The surface that the binder covers is mostly helical, with a short stretch of loop, and it mixes nonpolar side chains with polar and charged ones. It belongs to a DUF3572 domain-containing protein from Rhodospirillales, and the binder is a nanobody.

Target sequence: MHDTMLSPASAEVTALRALAWLVTDQDRAMRFLALTGCDSQTLRQRAGEAEVLGAVLDFLLDDESALLAFADEVDLPAQSVALARHALPGALRR

Starting nanobody: QVQLVESGGGLVQPGRSLRLSCAASGYISDGDVMAWYRQAPGKQRELVASILEDFIAVYADSVKGRFTISRDNGKNTVYLQMNSLKPEDTAVYYCNVVGKGYWGQGTQVTVSS

The predicted pose of the binder on its target:
Amino acid sequence: MHDTMLSPASAEVTALRALAWLVTDQDRAMRFLALTGCDSQTLRQRAGEAEVLGAVLDFLLDDESALLAFADEVDLPAQSVALARHALPGALRR
Amino acid sequence: QVQLVESGGGLVQPGRSLRLSCAASGYISDGDVMAWYRQAPGKQRELVASILEDFIAVYADSVKGRFTISRDNGKNTVYLQMNSLKPEDTAVYYCNVVGKGYWGQGTQVTVSS
């Protein structure tokens, strides 16, 4: 784990890529907004915040089908998403 | 395929500013994350700033509050405004589309008295 930990900045970039992927599908985007209680305006204003980016990764980690689809799209091991989540705020509470 | 050309580097004194530009040739999707990286001699390349669309930006802790990434005409030019430069910012700066793997020659930034 220590040898494969992502820097916070790299973890945030992984989360940005996940956000970009998430919003390309209206059903995924609507589920994310509903689960987090955000509206689209709040997401737009806060999307660069580490807490919001962590929530994006949590959404993928709680949905195996979405996680695998994202990982395949960006050609990353699905485990990279978990590593990125671990490097962002709030990981220990989950 | 995207070709990326960095420019705007130079030699400046500590506390001064530089603005780097990254011109992309070829298609860059709105969903692509554009990023600036830097590499000092003998060190690994590190992520400095990244941007999705023209407004969702994240930064390395070492540059927060000093550097600003921006993107023009939707996607074909990316900028890095570097204020309050320090000697530790000395590096070759590269831009890239995250995950695409093509690196240009970069642009040298040297901050020294």

All structures and binding outcomes here come from computation, not from measurement. Residues are numbered sequentially along each chain, not by an antibody scheme. Every replacement is made in the binder's baseline, the best design so far, and falls in one of its recognition loops, CDR1 to CDR3.

## Variant 1

What do Gly31Ile in CDR1 and Val98Leu in CDR3 do together?

Prediction: The variant comes out behind the starting design. Both replacements add nonpolar bulk, but neither design is placed reliably on the target, so contacts cannot explain the result.

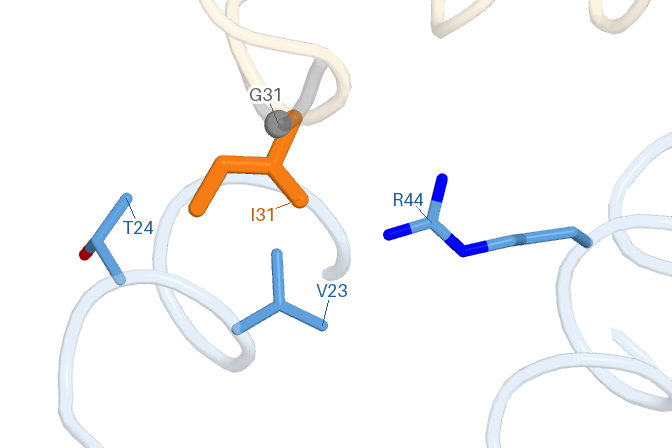
Gly31Ile near target Val23, Thr24 and Arg44, with the old binder laid onto the new pose (old side chain gray, new orange, target residues blue). These views use one predicted model apiece and draw its polar contacts as dashes; the text goes by what most predictions agree on, which may be fewer bonds.

## Variant 2

How does the binder fare with Gly31Arg and, in CDR2, Val58Asp?

Prediction: This charged pair comes out behind. The binder still has no dependable placement from which to read a cause.

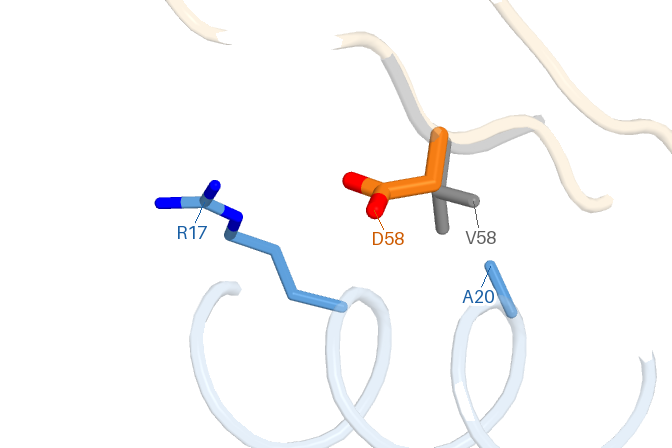
Val58Asp near target Arg17 and Ala20, with the old binder laid onto the new pose.

## Variant 3

What does Val98Leu do alone?

Prediction: It comes out behind, and the starting design remains the baseline. The longer side chain is not enough to settle the binder in one position.

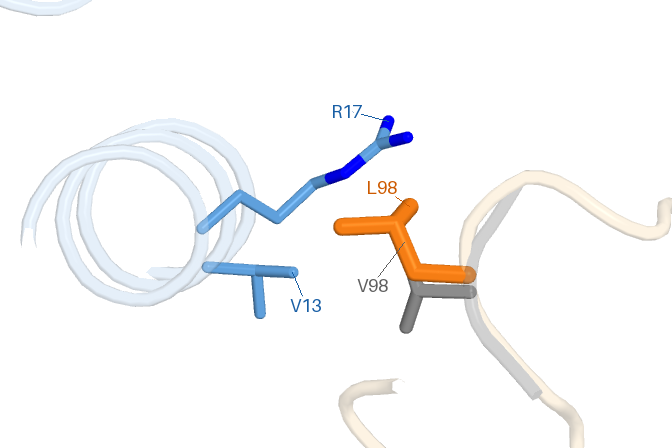
Val98Leu with target Val13 and Arg17.

## Variant 4

What happens when Glu53Pro, in CDR2, accompanies Val98Leu?

Prediction: The pair comes out far ahead and becomes the baseline. The binder now has a defined position, with Pro53 against target Ala20, Val23 and Thr24. Leu98 rests on target Val13, Leu16 and Arg17 and makes a backbone hydrogen bond to that arginine.

Since Val98Leu alone falls behind, Glu53Pro makes the difference here. Proline's compact, uncharged ring probably suits this largely nonpolar patch better than glutamate does, and it may also stiffen the loop.

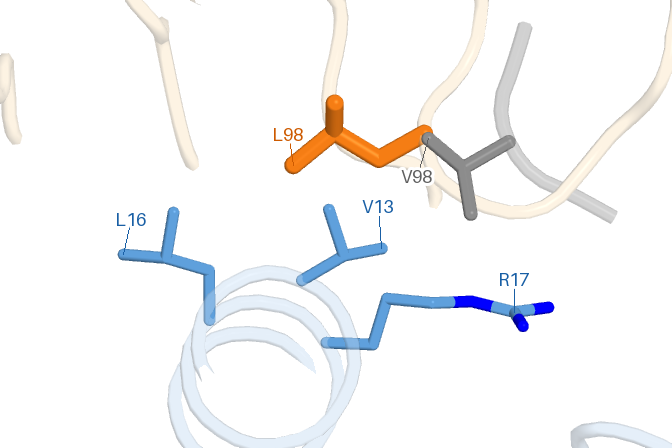
Val98Leu with target Val13, Leu16 and Arg17.

## Variant 5

How do Leu52Met and Asp54Ile, on either side of the proline, affect the design?

Prediction: They put it behind. Met52 keeps leucine's contacts with target Leu19 and Ala20 and adds Leu16. Ile54 meets target Val23 but gives up aspartate's salt bridge and backbone hydrogen bond to target Arg44. Pro53 also loses its packing against target Ala20, as does Leu98 against target Arg17. The effects of the two replacements cannot be separated.

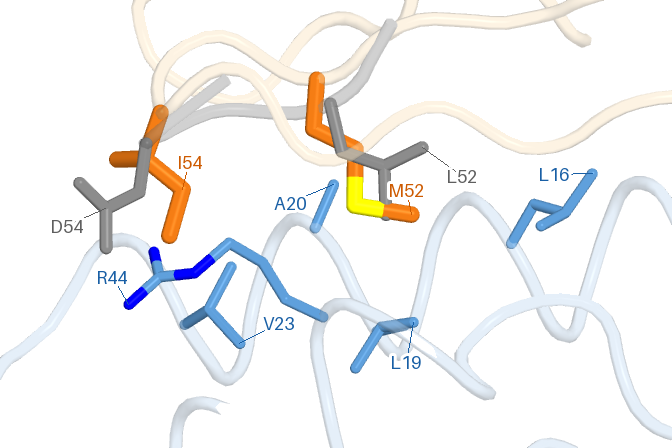
Leu52Met and Asp54Ile with target Leu16, Leu19, Ala20, Val23 and Arg44.

## Variant 6

What follows from Leu98His and Lys100Tyr in CDR3?

Prediction: The variant comes out far behind, and its placement becomes uncertain. Lys100 only grazes target Arg17 in the baseline, whereas Leu98 covers nonpolar surface. The more polar histidine is therefore a plausible cause, though it is not tested alone.

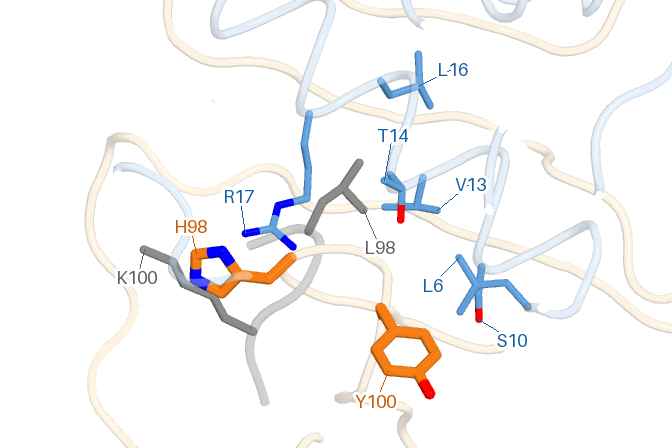
Leu98His and Lys100Tyr with target Leu6, Ser10, Val13, Thr14, Leu16 and Arg17.

## Variant 7

Where do Asp30Ser and Gly31Ile in CDR1 leave the design?

Prediction: It comes out ahead, and both replacements carry forward. Gly31 merely brushes target Ala20 and Thr24, while Ile31 lies against target Trp21, Thr24 and Glu73. Position 30 skims target Thr24 before and after, and Leu98 stops packing against target Arg17 but keeps its hydrogen bond. The isoleucine's added surface may explain the gain, though this pair cannot establish that.

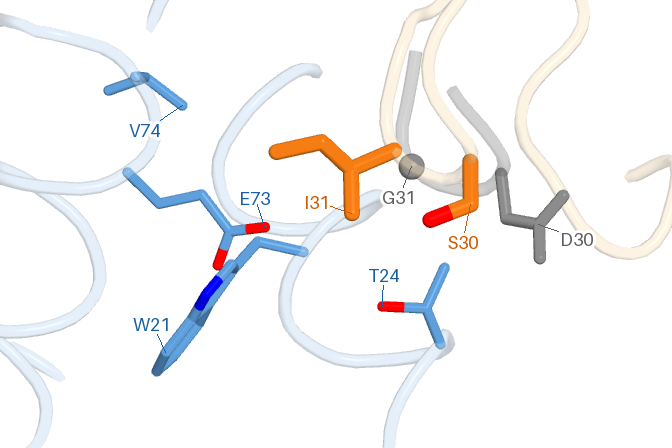
Gly31Ile and Asp30Ser with target Trp21, Thr24, Glu73 and Val74.

## Variant 8

What if Leu98Val restores the original residue?

Prediction: The reversal comes out far behind. Valine still reaches target Val13 but loses Leu16 and the backbone hydrogen bond to Arg17. One carbon smaller, it seems too short to span this patch, so leucine matters once the binder sits here.

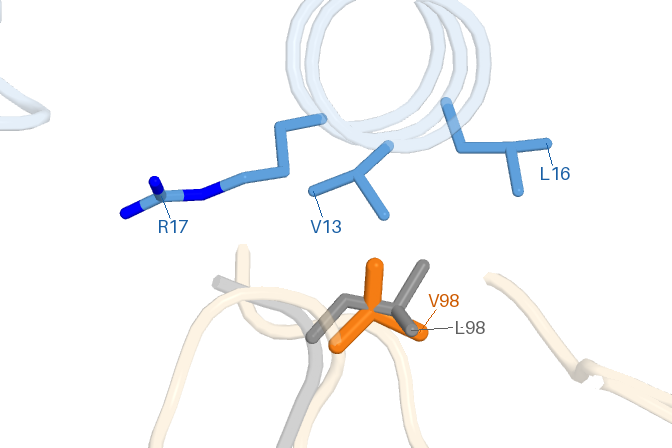
Leu98Val with target Val13, Leu16 and Arg17.

## Variant 9

How do the aromatic replacements Leu52Phe and Asp54Tyr fare?

Prediction: Together they come out far behind. Phe52 adds target Leu16 to the existing Leu19 and Ala20 contacts, and Tyr54 keeps the backbone hydrogen bond to target Arg44 without the salt bridge. As in variant 5, Pro53 loses target Ala20, which suggests that bulkier neighbours can displace the proline.

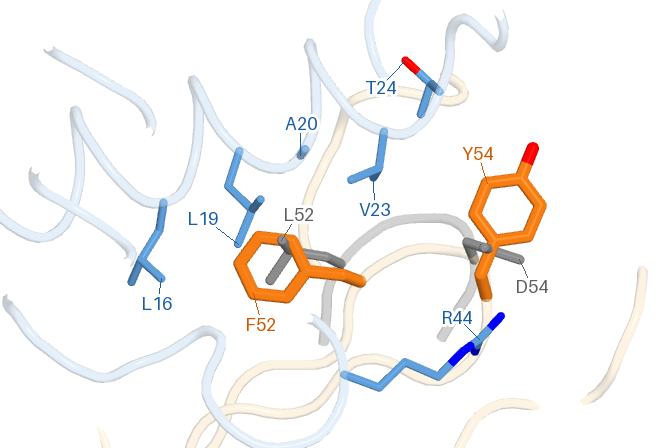
Leu52Phe and Asp54Tyr with target Leu16, Leu19, Ala20, Val23, Thr24 and Arg44.

## Variant 10

What does Ile31Gly do while Ser30 stays in place?

Prediction: Glycine comes out behind. Packing against target Trp21, Thr24 and Glu73 gives way to faint contact with Ala20 and Thr24. This isolates position 31 and supports crediting isoleucine in variant 7. Its benefit probably requires an already seated binder, which variant 1 lacks.

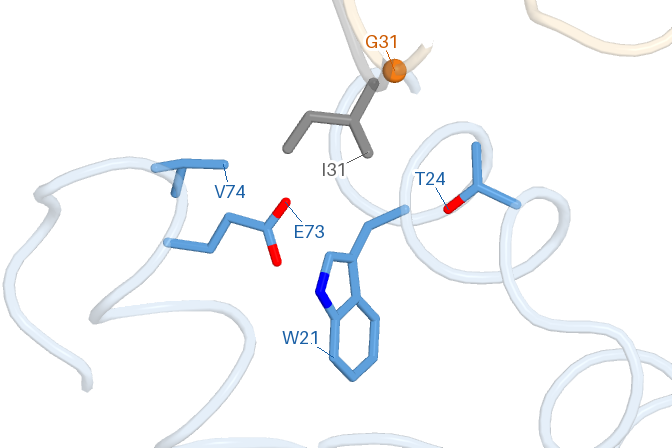
Ile31Gly with target Trp21, Thr24, Glu73 and Val74.

## Variant 11

What is the effect of Asp54Leu in CDR2?

Prediction: Leucine comes out ahead and joins the baseline. The backbone hydrogen bond to target Arg44 survives, the salt bridge goes, and no new contact appears, so the contacts do not explain the gain. One possibility is that the salt bridge does not repay the cost of drawing aspartate's charge out of water.

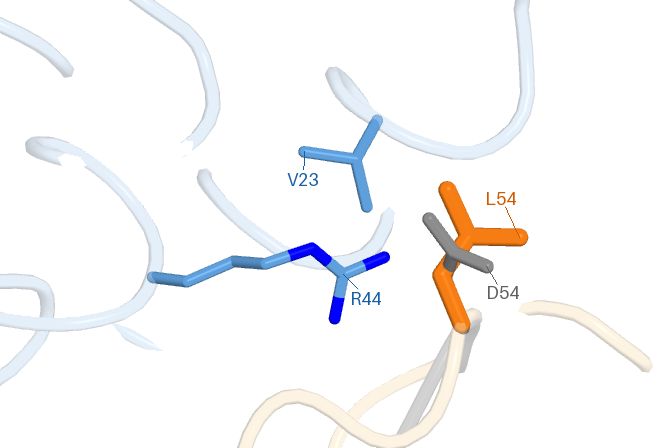
Asp54Leu with target Val23 and Arg44.

## Variant 12

How does the design respond to Leu98Asp?

Prediction: It comes out far behind, with no reliable placement. Aspartate could in principle pair with target Arg17, but a short, charged side chain is probably a poor substitute for leucine against target Val13 and Leu16.

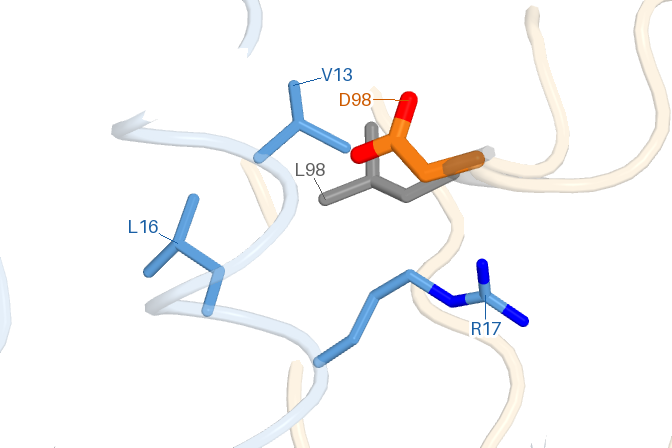
Leu98Asp with target Val13, Leu16 and Arg17.

## Variant 13

What about Leu98Ile, which changes shape but not size?

Prediction: The isomer comes out behind. It keeps the contacts with target Val13 and Leu16 but loses the backbone hydrogen bond to Arg17. Like valine, isoleucine branches next to the backbone, which may disturb the geometry of that bond.

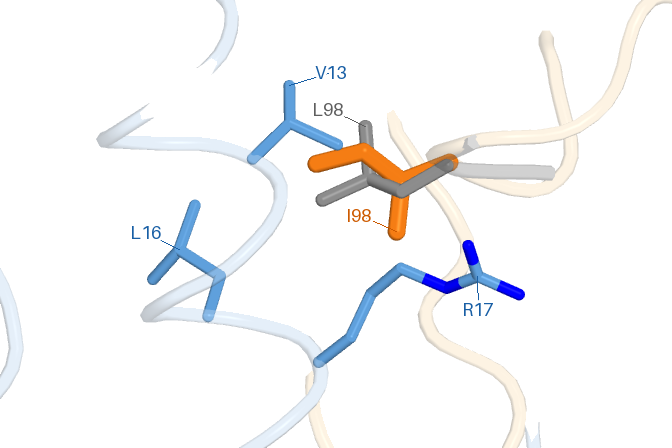
Leu98Ile with target Val13, Leu16 and Arg17.

## Variant 14

What comes of Gly101Asp in CDR3?

Prediction: The variant comes out about level, and the baseline keeps glycine. Neither residue makes lasting contact with the target, which likely explains why the added charge matters so little.

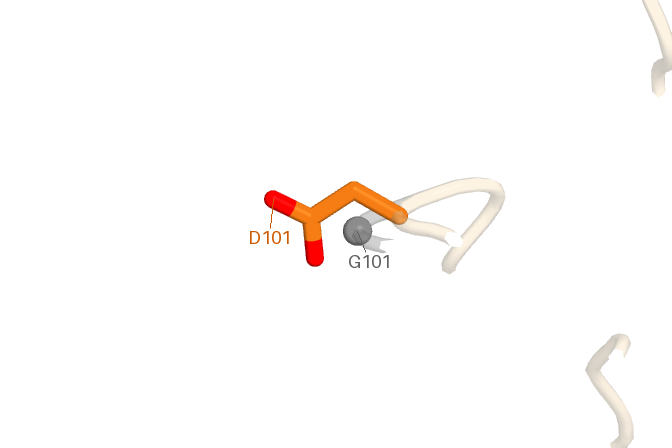
Gly101Asp, with no target residue close enough to be drawn.

## Variant 15

How does Pro53Leu compare with the baseline?

Prediction: It comes out far behind. Proline sits against target Ala20 and Thr24, whereas with leucine the binder's position is no longer clear. Nonpolar character alone appears insufficient, pointing to proline's compact shape or its restraint of the backbone.

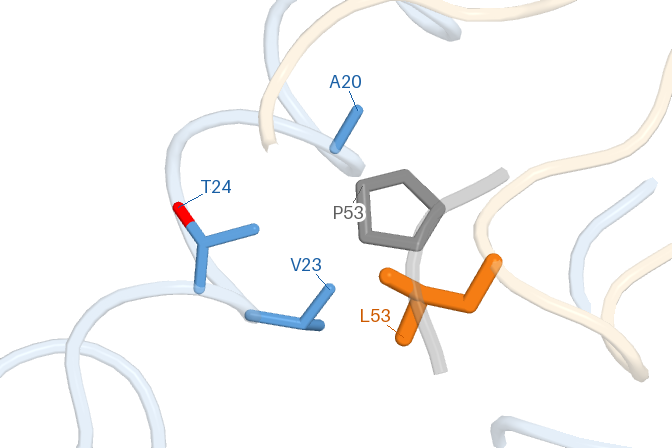
Pro53Leu with target Ala20, Val23 and Thr24.

## Variant 16

What do Ser50Gln and Pro53Arg do to CDR2's fit?

Prediction: The pair comes out far behind, and the binder cannot be placed with confidence. Ser50 has only glancing contact with target Leu16 in the baseline. Given variant 15, losing proline could account for the result, although glutamine may contribute.

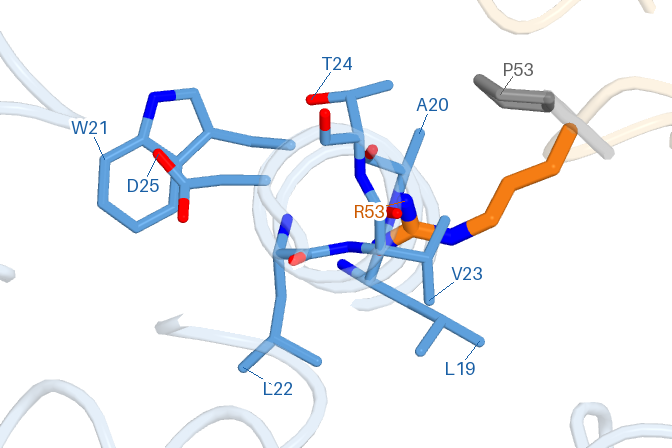
Pro53Arg, with the variant laid onto the earlier design's pose, near target Leu19, Ala20, Trp21, Leu22, Val23, Thr24 and Asp25.

## Variant 17

What happens with Gly99Glu in CDR3?

Prediction: Glutamate comes out far behind. Where glycine hardly reaches target Val13 and Arg17, Glu99 presses against both and forms a salt bridge with the arginine. However, Leu98 loses its backbone hydrogen bond to that same residue. Glycine may permit a loop shape that is worth more than the added contacts.

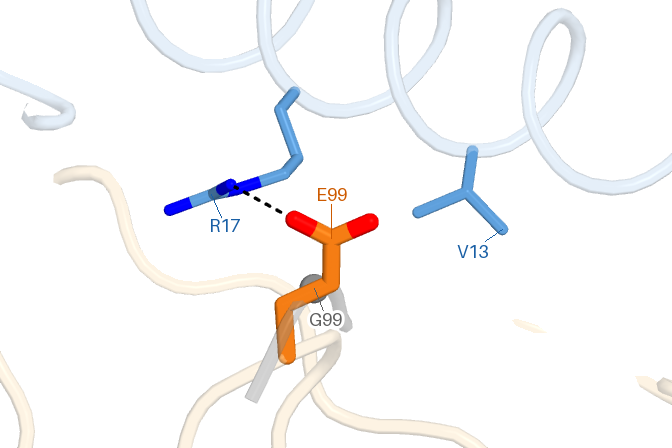
Gly99Glu with target Val13 and Arg17.

## The resulting design

The best design overall is variant 11, which comes out far ahead of the start in the prediction and has a confidently modelled interface. It carries Asp30Ser, Gly31Ile, Glu53Pro, Asp54Leu and Val98Leu.

Final sequence: QVQLVESGGGLVQPGRSLRLSCAASGYISSIDVMAWYRQAPGKQRELVASILPLFIAVYADSVKGRFTISRDNGKNTVYLQMNSLKPEDTAVYYCNVLGKGYWGQGTQVTVSS

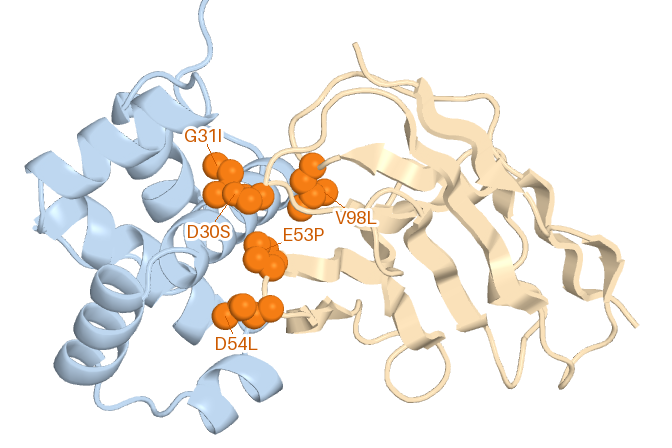
The whole final complex, with the target pale blue, the binder pale orange and the side chains that differ from the start as orange spheres.

## What this target wants

The predictions favor nonpolar side chains of particular shapes. Chief among them are Pro53, against target Ala20 and Thr24, and Leu98, across target Val13 and Leu16 with a backbone hydrogen bond to Arg17. Ile31 extends the interface to target Trp21 and Glu73. At position 54, leucine is favored over aspartate and retains the backbone hydrogen bond to target Arg44.

Unchanged residues complete the modelled interface: Leu52 on target Leu19 and Ala20, Ile56 on target Val23 and Arg44, and Val58 on target Leu16, Ala47 and Gly48. None of these is tested alone.

The predictions argue against replacing Pro53, flanking it with a pair of aromatic residues, or putting a shorter, charged or differently branched side chain at position 98. They also favor glycine over glutamate at position 99. Salt bridges to the target's arginines bring no predicted advantage in these variants, while every variant that loses a backbone hydrogen bond to one of them comes out behind.